User: The target is the bacterial LPS-assembly lipoprotein LptE: MKKALLTLTLLMLTSCGFHPVYGVNRYTQTGVEQYLEQIHIGNIKDQEGQFLRNELIDRFYRNNRPQNPQYTLSIDEINESQTSIDITEDADATRGQLKMNVRFILSDNSSKTELLSRELTSIASYNILTSEFTNRVSEQNARENLIRDIARQIELNIALYFKKNNS

The starting minibinder is: DYEFRKKIRRELFKEFFDYAKDYISEKEFKKLFENFFSQFDSNDYDDDEEYDYLAMDQAYLFQKYLDLIIESKKKKKKKKNQ

Structure prediction before any mutation:
Amino acid sequence: MKKALLTLTLLMLTSCGFHPVYGVNRYTQTGVEQYLEQIHIGNIKDQEGQFLRNELIDRFYRNNRPQNPQYTLSIDEINESQTSIDITEDADATRGQLKMNVRFILSDNSSKTELLSRELTSIASYNILTSEFTNRVSEQNARENLIRDIARQIELNIALYFKKNNS
Amino acid sequence: DYEFRKKIRRELFKEFFDYAKDYISEKEFKKLFENFFSQFDSNDYDDDEEYDYLAMDQAYLFQKYLDLIIESKKKKKKKKNQ
Repeated sequence: MKKALLTLTLLMLTSCGFHPVYGVNRYTQTGVEQYLEQIHIGNIKDQEGQFLRNELIDRFYRNNRPQNPQYTLSIDEINESQTSIDITEDADATRGQLKMNVRFILSDNSSKTELLSRELTSIASYNILTSEFTNRVSEQNARENLIRDIARQIELNIALYFKKNNS
Repeated sequence: DYEFRKKIRRELFKEFFDYAKDYISEKEFKKLFENFFSQFDSNDYDDDEEYDYLAMDQAYLFQKYLDLIIESKKKKKKKKNQ
């Protein structure tokens, strides 16, 4: 009977579907925008880091930038790598792959405590073309899309944190 | 809840592998799946609802990536059959 009970417990968890609508509706209904506007976004190293910081500013500061921010978002240098994967059985590499890994920490400025720490990963592919110039453009487009996705994931993680802690 | 997270992870793996298995080997699929989902192993999550939302958000990105790979492999199969 113990194995049957454990199996029943696992089956109870199967009712969770693949429905991002739950999260999106809850995110938009929580009113966390006031907390996002109180986050100081630290400098991020390199040109890619500046692009990420600008994306976060656009997402967080709809009306005002904070004069006395209550929180600090610290973001490490973006770690870019090519994922070594042979996804196809053919040796014909028609697509490139870029991977970005980013760690962030959200801190409370008054208590000086860490509130949230997460590592995020995003992966994009791009077409490998015969022109070296076109390949550089495709790669840069993929890189920018990864940064926009990382910014979106950071916003989502922080919004869900404030939703939980702001009943 | 650790058991909730394990269940979501197994369900995602099964669903996506069933979707991709005709085009990607299980060995290569595992590598790709871990690239997208291993971040959830190194992070702390206090709330099953939070975890569920974040995992589904990443699953959406993974599906889009798989669609590109599968479409590319479909084109190669057509070329070999012609």

How does it sit?

Advisor: Binder helix 3 lays Tyr53, Leu54 and Asp57 against the target helix bearing Arg152, Leu156 and Leu160. Binder Phe36 and Tyr65 cover target Ile123 on a strand, while the loop between helices 2 and 3 meets target Arg118. All structures and effects here are predictions, with no binding measurements behind them.

User: What does mutating the binder with Arg10→Glu/Tyr53→Trp do?

Advisor: It ranks about level with the start, which remains the parent, the best design so far. Position 10 has no lasting target contact either way. Tyr53 touches target Tyr22, Val24, Leu156 and Leu160; tryptophan, in a shifted pose, keeps only Leu160, so the others may be dispensable.

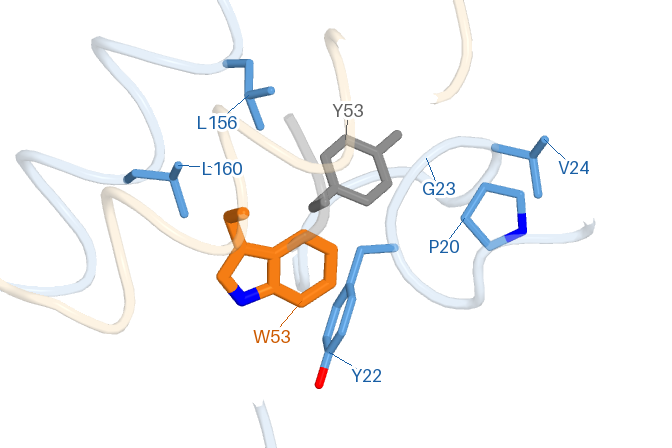
Tyr53→Trp near target Tyr22 and Leu160, with the old side chain gray, the new orange and target residues blue. Here and below, any dashes link polar atoms that lie close in one sampled model; some don't hold up in repeat predictions, and the text doesn't count them.

User: And Tyr45→Glu/Lys80→Arg?

Advisor: A large predicted loss. The parent's Tyr45 rests against target Arg118 and its Lys80 pairs with target Asp90, but this design cannot be placed reliably. Arginine preserves the charge, so losing the ring seems likelier to matter, though neither mutation is isolated.

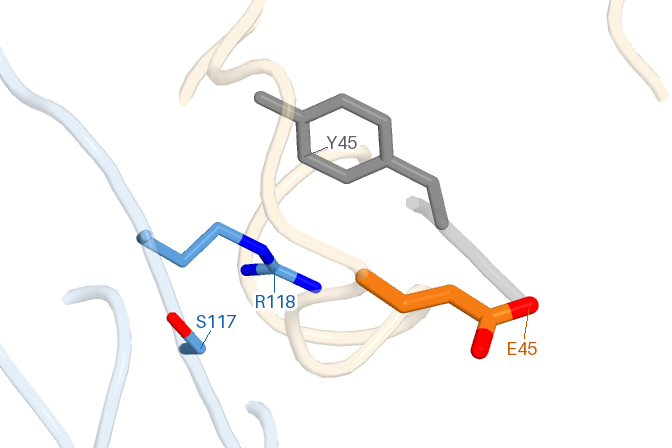
Tyr45→Glu overlaid on the parent's pose, beside target Arg118.

User: What about Tyr65→Ile/Lys73→Gln?

Advisor: It ranks far worse. Tyr65 hydrogen-bonds to target Gln97 and covers Ile123 and Ser125, while Lys73 bonds to the target's Ile87 backbone. The shorter replacements may not reach, but there is no dependable pose to check.

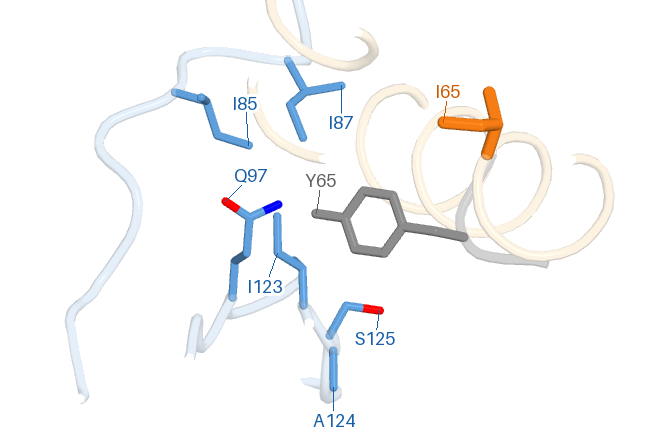
Tyr65→Ile overlaid on the parent's pose, near target Gln97 and Ile123.

User: Glu3→Lys/Leu12→Gln?

Advisor: This is computed to be strongly unfavorable. Neither original residue, both in helix 1, steadily touches the target, so lost contacts don't explain why the placement becomes uncertain.

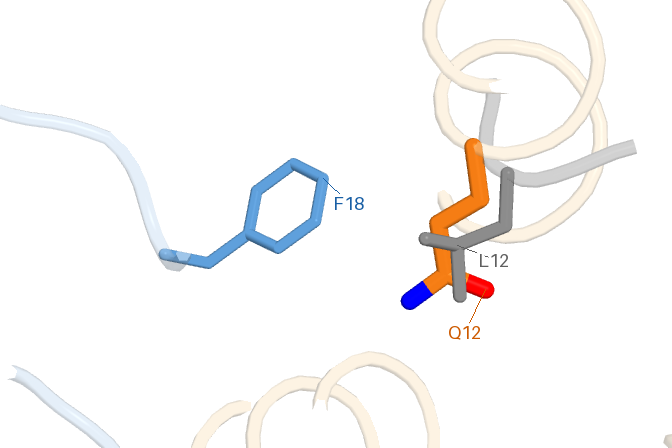
Leu12→Gln with target Phe18.

User: And Leu12→Glu alone?

Advisor: Again a large predicted loss, without a reliable pose. Both polar replacements fare badly, suggesting that leucine supports the binder's own hydrophobic packing.

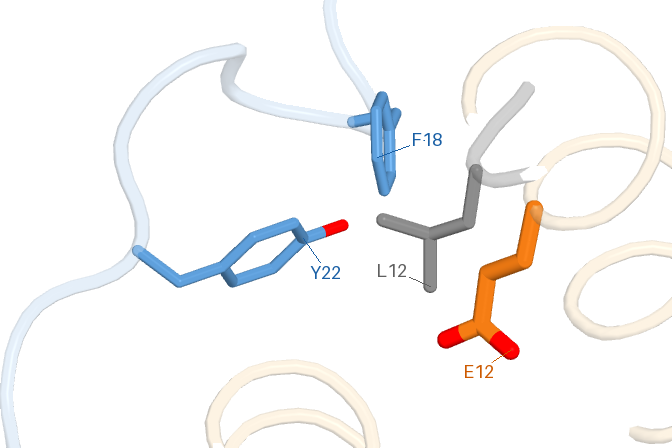
Leu12→Glu with target Phe18 and Tyr22.

User: How does Leu54→Phe/Leu61→Ile fare?

Advisor: The modelled interaction gets much weaker. Phe54 still meets target Leu156, Asn157 and Leu160, but Ile61 only grazes target Asp149, where leucine rested. The pose moves, and binder Asp57 and Tyr65 lose some packing. Extra bulk or altered branching may fit this face poorly.

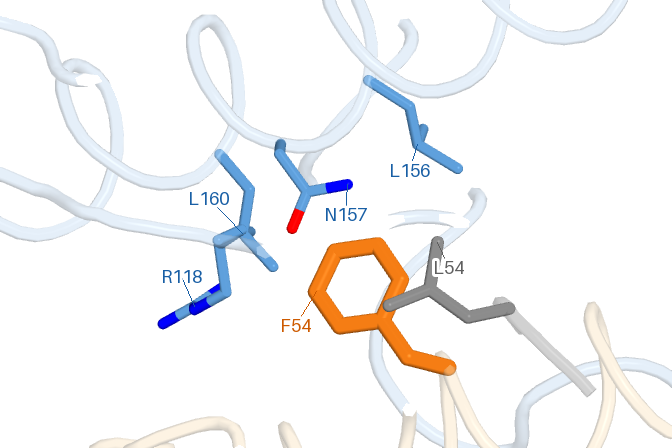
Leu54→Phe beside target Leu156, Asn157 and Leu160.

User: Gln63→Lys?

Advisor: The ranking hardly moves, so the parent stays. Glutamine has no steady target partner, and lysine merely brushes target Leu13 in a shifted pose.

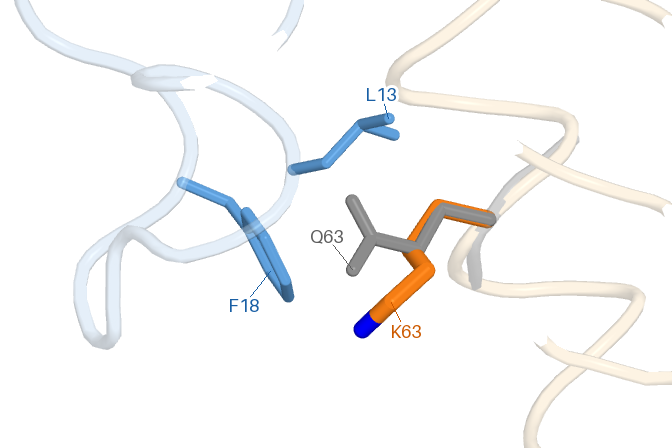
Gln63→Lys near target Leu13 and Phe18, with the parent overlaid on the new pose.

User: What comes of Leu68→Asp/Lys76→Ala?

Advisor: A predicted gain, making this the parent. Position 68 stays in light contact with target Arg95 and Ser125, where an acid might suit the arginine. Ala76 gives up lysine's bond to the target's Asp92 backbone and skims Ile87 and Thr88. As the binder resettles, its Asp47 forms a salt bridge with target Lys164. Either mutation could be responsible.

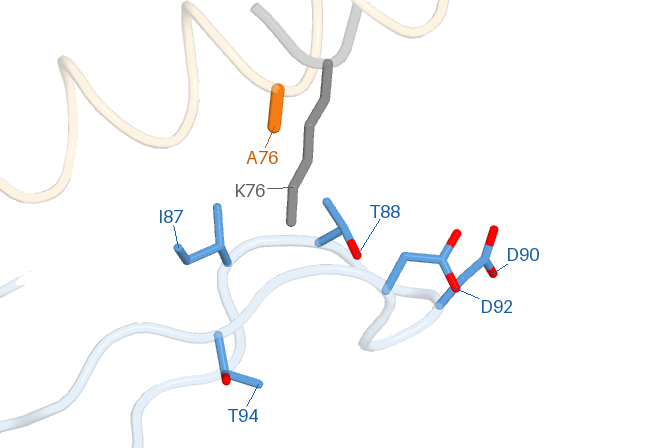
Lys76→Ala near target Ile87, Thr88 and Asp92.

User: Asn35→Glu?

Advisor: It ranks better and is carried forward. Asparagine in helix 2 only grazes the target's strands, whereas glutamate hydrogen-bonds to target Gln97, plausibly through its longer reach. The pose also adjusts, restoring a bond from binder Gln58 to the target's Thr121 backbone while shedding some other contacts.

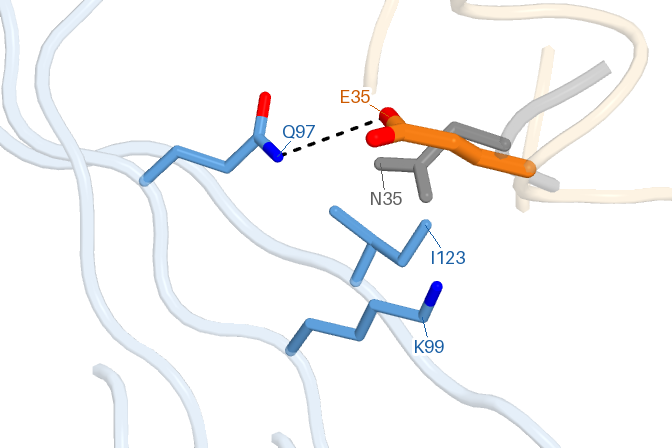
Asn35→Glu beside target Gln97, Lys99 and Ile123.

User: And Asp1→Ser/Tyr45→Gly?

Advisor: The modelled interaction gets weaker. Position 1 has no steady contact either way. Gly45 trades the ring's packing against target Arg118 for a backbone bond to target Lys164, and binder Asn43 and Asp44 lose their hydrogen bonds. As with glutamate here, removing the ring may unsettle the loop.

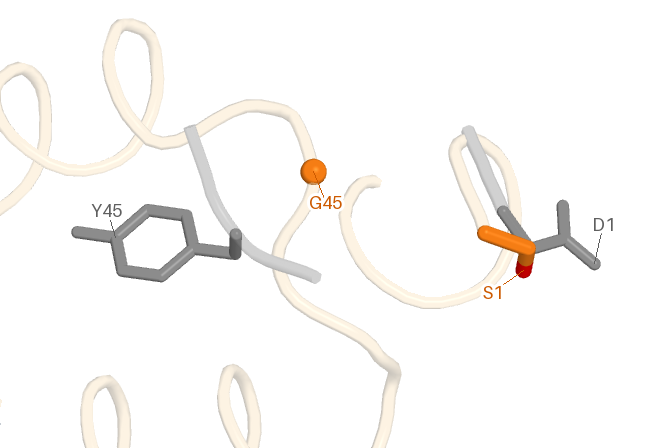
Tyr45→Gly and Asp1→Ser, with the parent overlaid on the new pose.

User: Gln39→Gly/Ser72→Ala?

Advisor: Computed to be about neutral, and not kept. Position 39 touches the target only lightly before and after. Ala72 loses serine's hydrogen bond to target Arg95 but lies against it and Ile87. New contacts elsewhere may compensate.

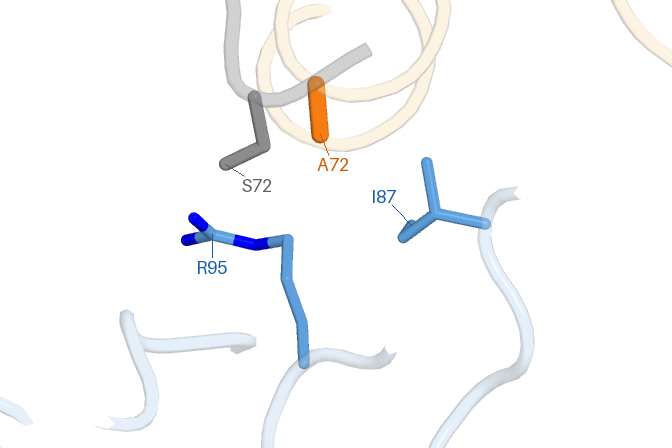
Ser72→Ala with target Ile87 and Arg95.

User: What about Asp52→Ser/Leu61→Met?

Advisor: There is no clear predicted change, so the parent stands. Position 52 makes no steady contact, and methionine sits more loosely on target Asp149 than leucine does. Binder Asp68 gains bonds to target Arg95 and Ser125, perhaps offsetting the bond lost from binder Gln58.

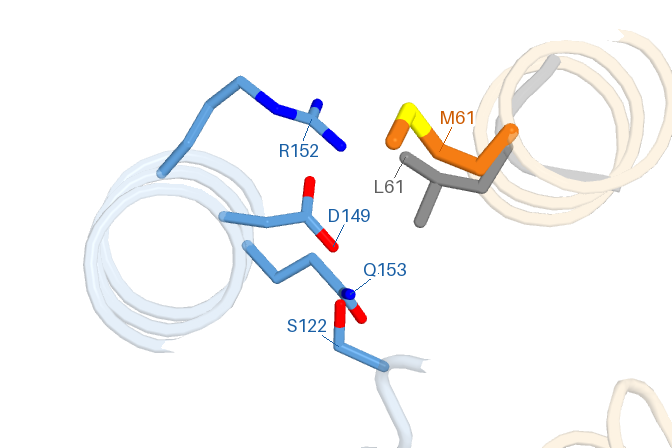
Leu61→Met near target Asp149 and Arg152.

User: Ser42→Lys/Tyr60→Glu?

Advisor: The modelled interaction gets stronger, and this becomes the parent. Serine scarcely reaches target Glu119, while the long, positive lysine forms a salt bridge with it. Glu60 gives up tyrosine's packing against target Pro20 and brushes His19 and Tyr22. The bridge is a plausible cause, but both mutations arrive together and the pose shifts.

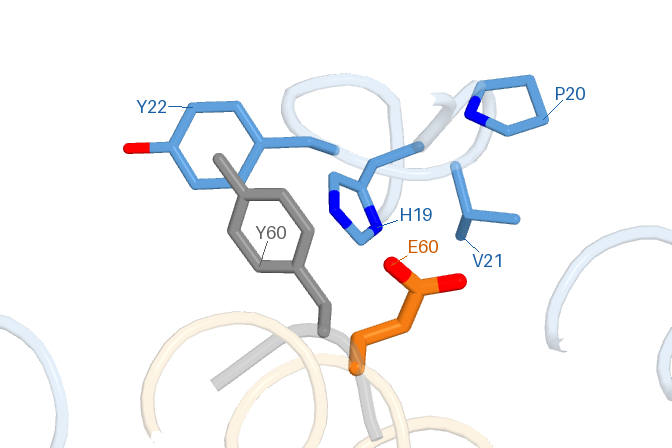
Tyr60→Glu near target His19, Pro20 and Tyr22.

User: How about Leu32→Tyr/Asn43→Met?

Advisor: That pair is computed to be unfavorable. Position 32 swaps a glancing contact with target Gln97 for one with Ile85. Met43 lies against target Arg118 and Glu119 but lacks asparagine's hydrogen bond to the Glu119 backbone. Binder Gln58 loses its bond too, and added packing apparently fails to compensate.

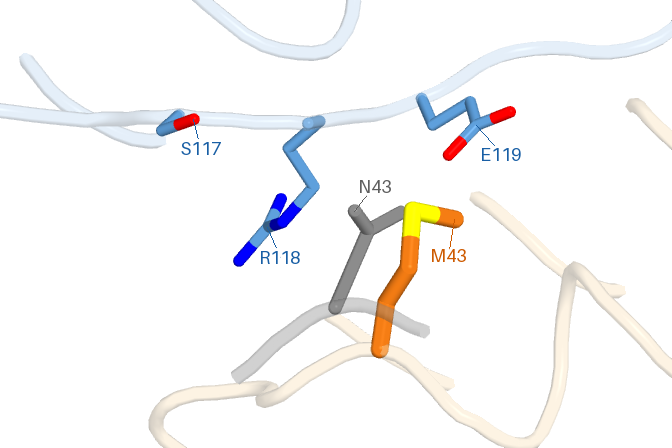
Asn43→Met beside target Arg118 and Glu119.

User: Gln39→Gly/Gln63→Lys?

Advisor: This design ranks worse. Gly39 loses glutamine's light contacts around target Glu119 and Thr121, while Lys63 newly rests on target Phe18. Glycine might loosen helix 2, though it was tolerated alongside Ser72→Ala.

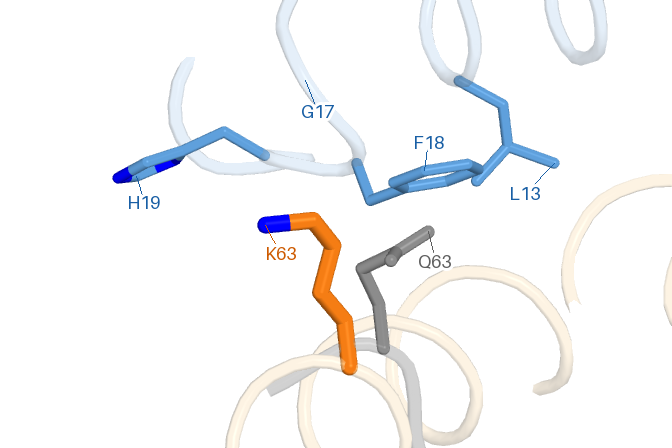
Gln63→Lys near target Leu13 and Phe18.

User: Lys42→Arg?

Advisor: Essentially a tie, so lysine stays. Arginine keeps the salt bridge to target Glu119 and adds packing there, suggesting that either long, positive side chain serves.

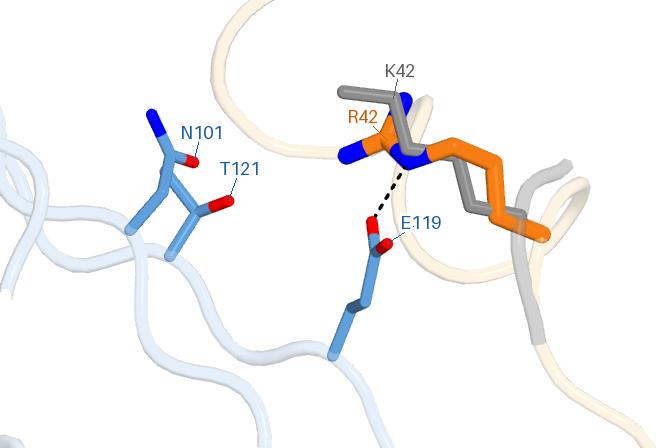
Lys42→Arg beside target Glu119.

User: And Gln63→Lys alone on this parent?

Advisor: It ranks about the same and is not kept. Neither side chain holds a target contact. This points to Gln39→Gly, alone or in combination, as the source of that pair's predicted loss.

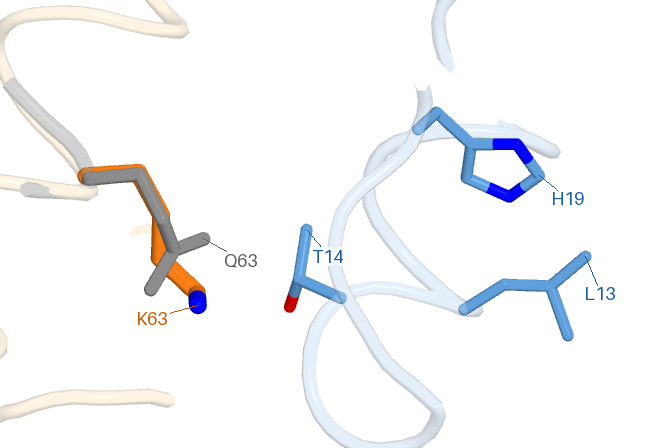
Gln63→Lys with target Leu13, Thr14 and His19.

User: Which design is best overall?

Advisor: The one carrying Asn35→Glu/Ser42→Lys/Tyr60→Glu/Leu68→Asp/Lys76→Ala: DYEFRKKIRRELFKEFFDYAKDYISEKEFKKLFEEFFSQFDKNDYDDDEEYDYLAMDQAELFQKYLDDIIESKKKAKKKKNQ

It ranks far better than the start, with a confidently predicted interface.

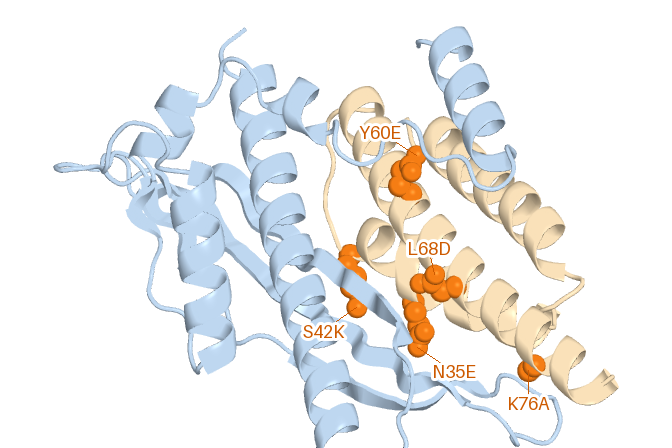
The final complex, with the target pale blue, the binder pale orange and mutated side chains as orange spheres.

User: What does this target want from a binder?

Advisor: The predictions favor polar side chains that reach the target's strands: Glu35 for target Gln97, the only gain isolated to one mutation, and probably lysine or arginine at 42 for target Glu119. Glu60, Asp68 and Ala76 accompany gains, but only in pairs.

The modelled interface rests on aromatic Phe36 and Tyr65 over target Ile123, and on Leu54 and Leu61 against the target helix. Binder Asn43, Tyr45 and Glu50 surround target Arg118 with an amide, a ring and an acid, while binder Asp57 and Lys80 pair with target Arg152 and Asp90.

The predictions argue against a polar residue at binder position 12, even though it lies outside the interface. Less certainly, since these came in pairs, they disfavor removing the rings at 45 or 65, methionine at 43, glycine at 39 in the final design, and Phe54 combined with Ile61.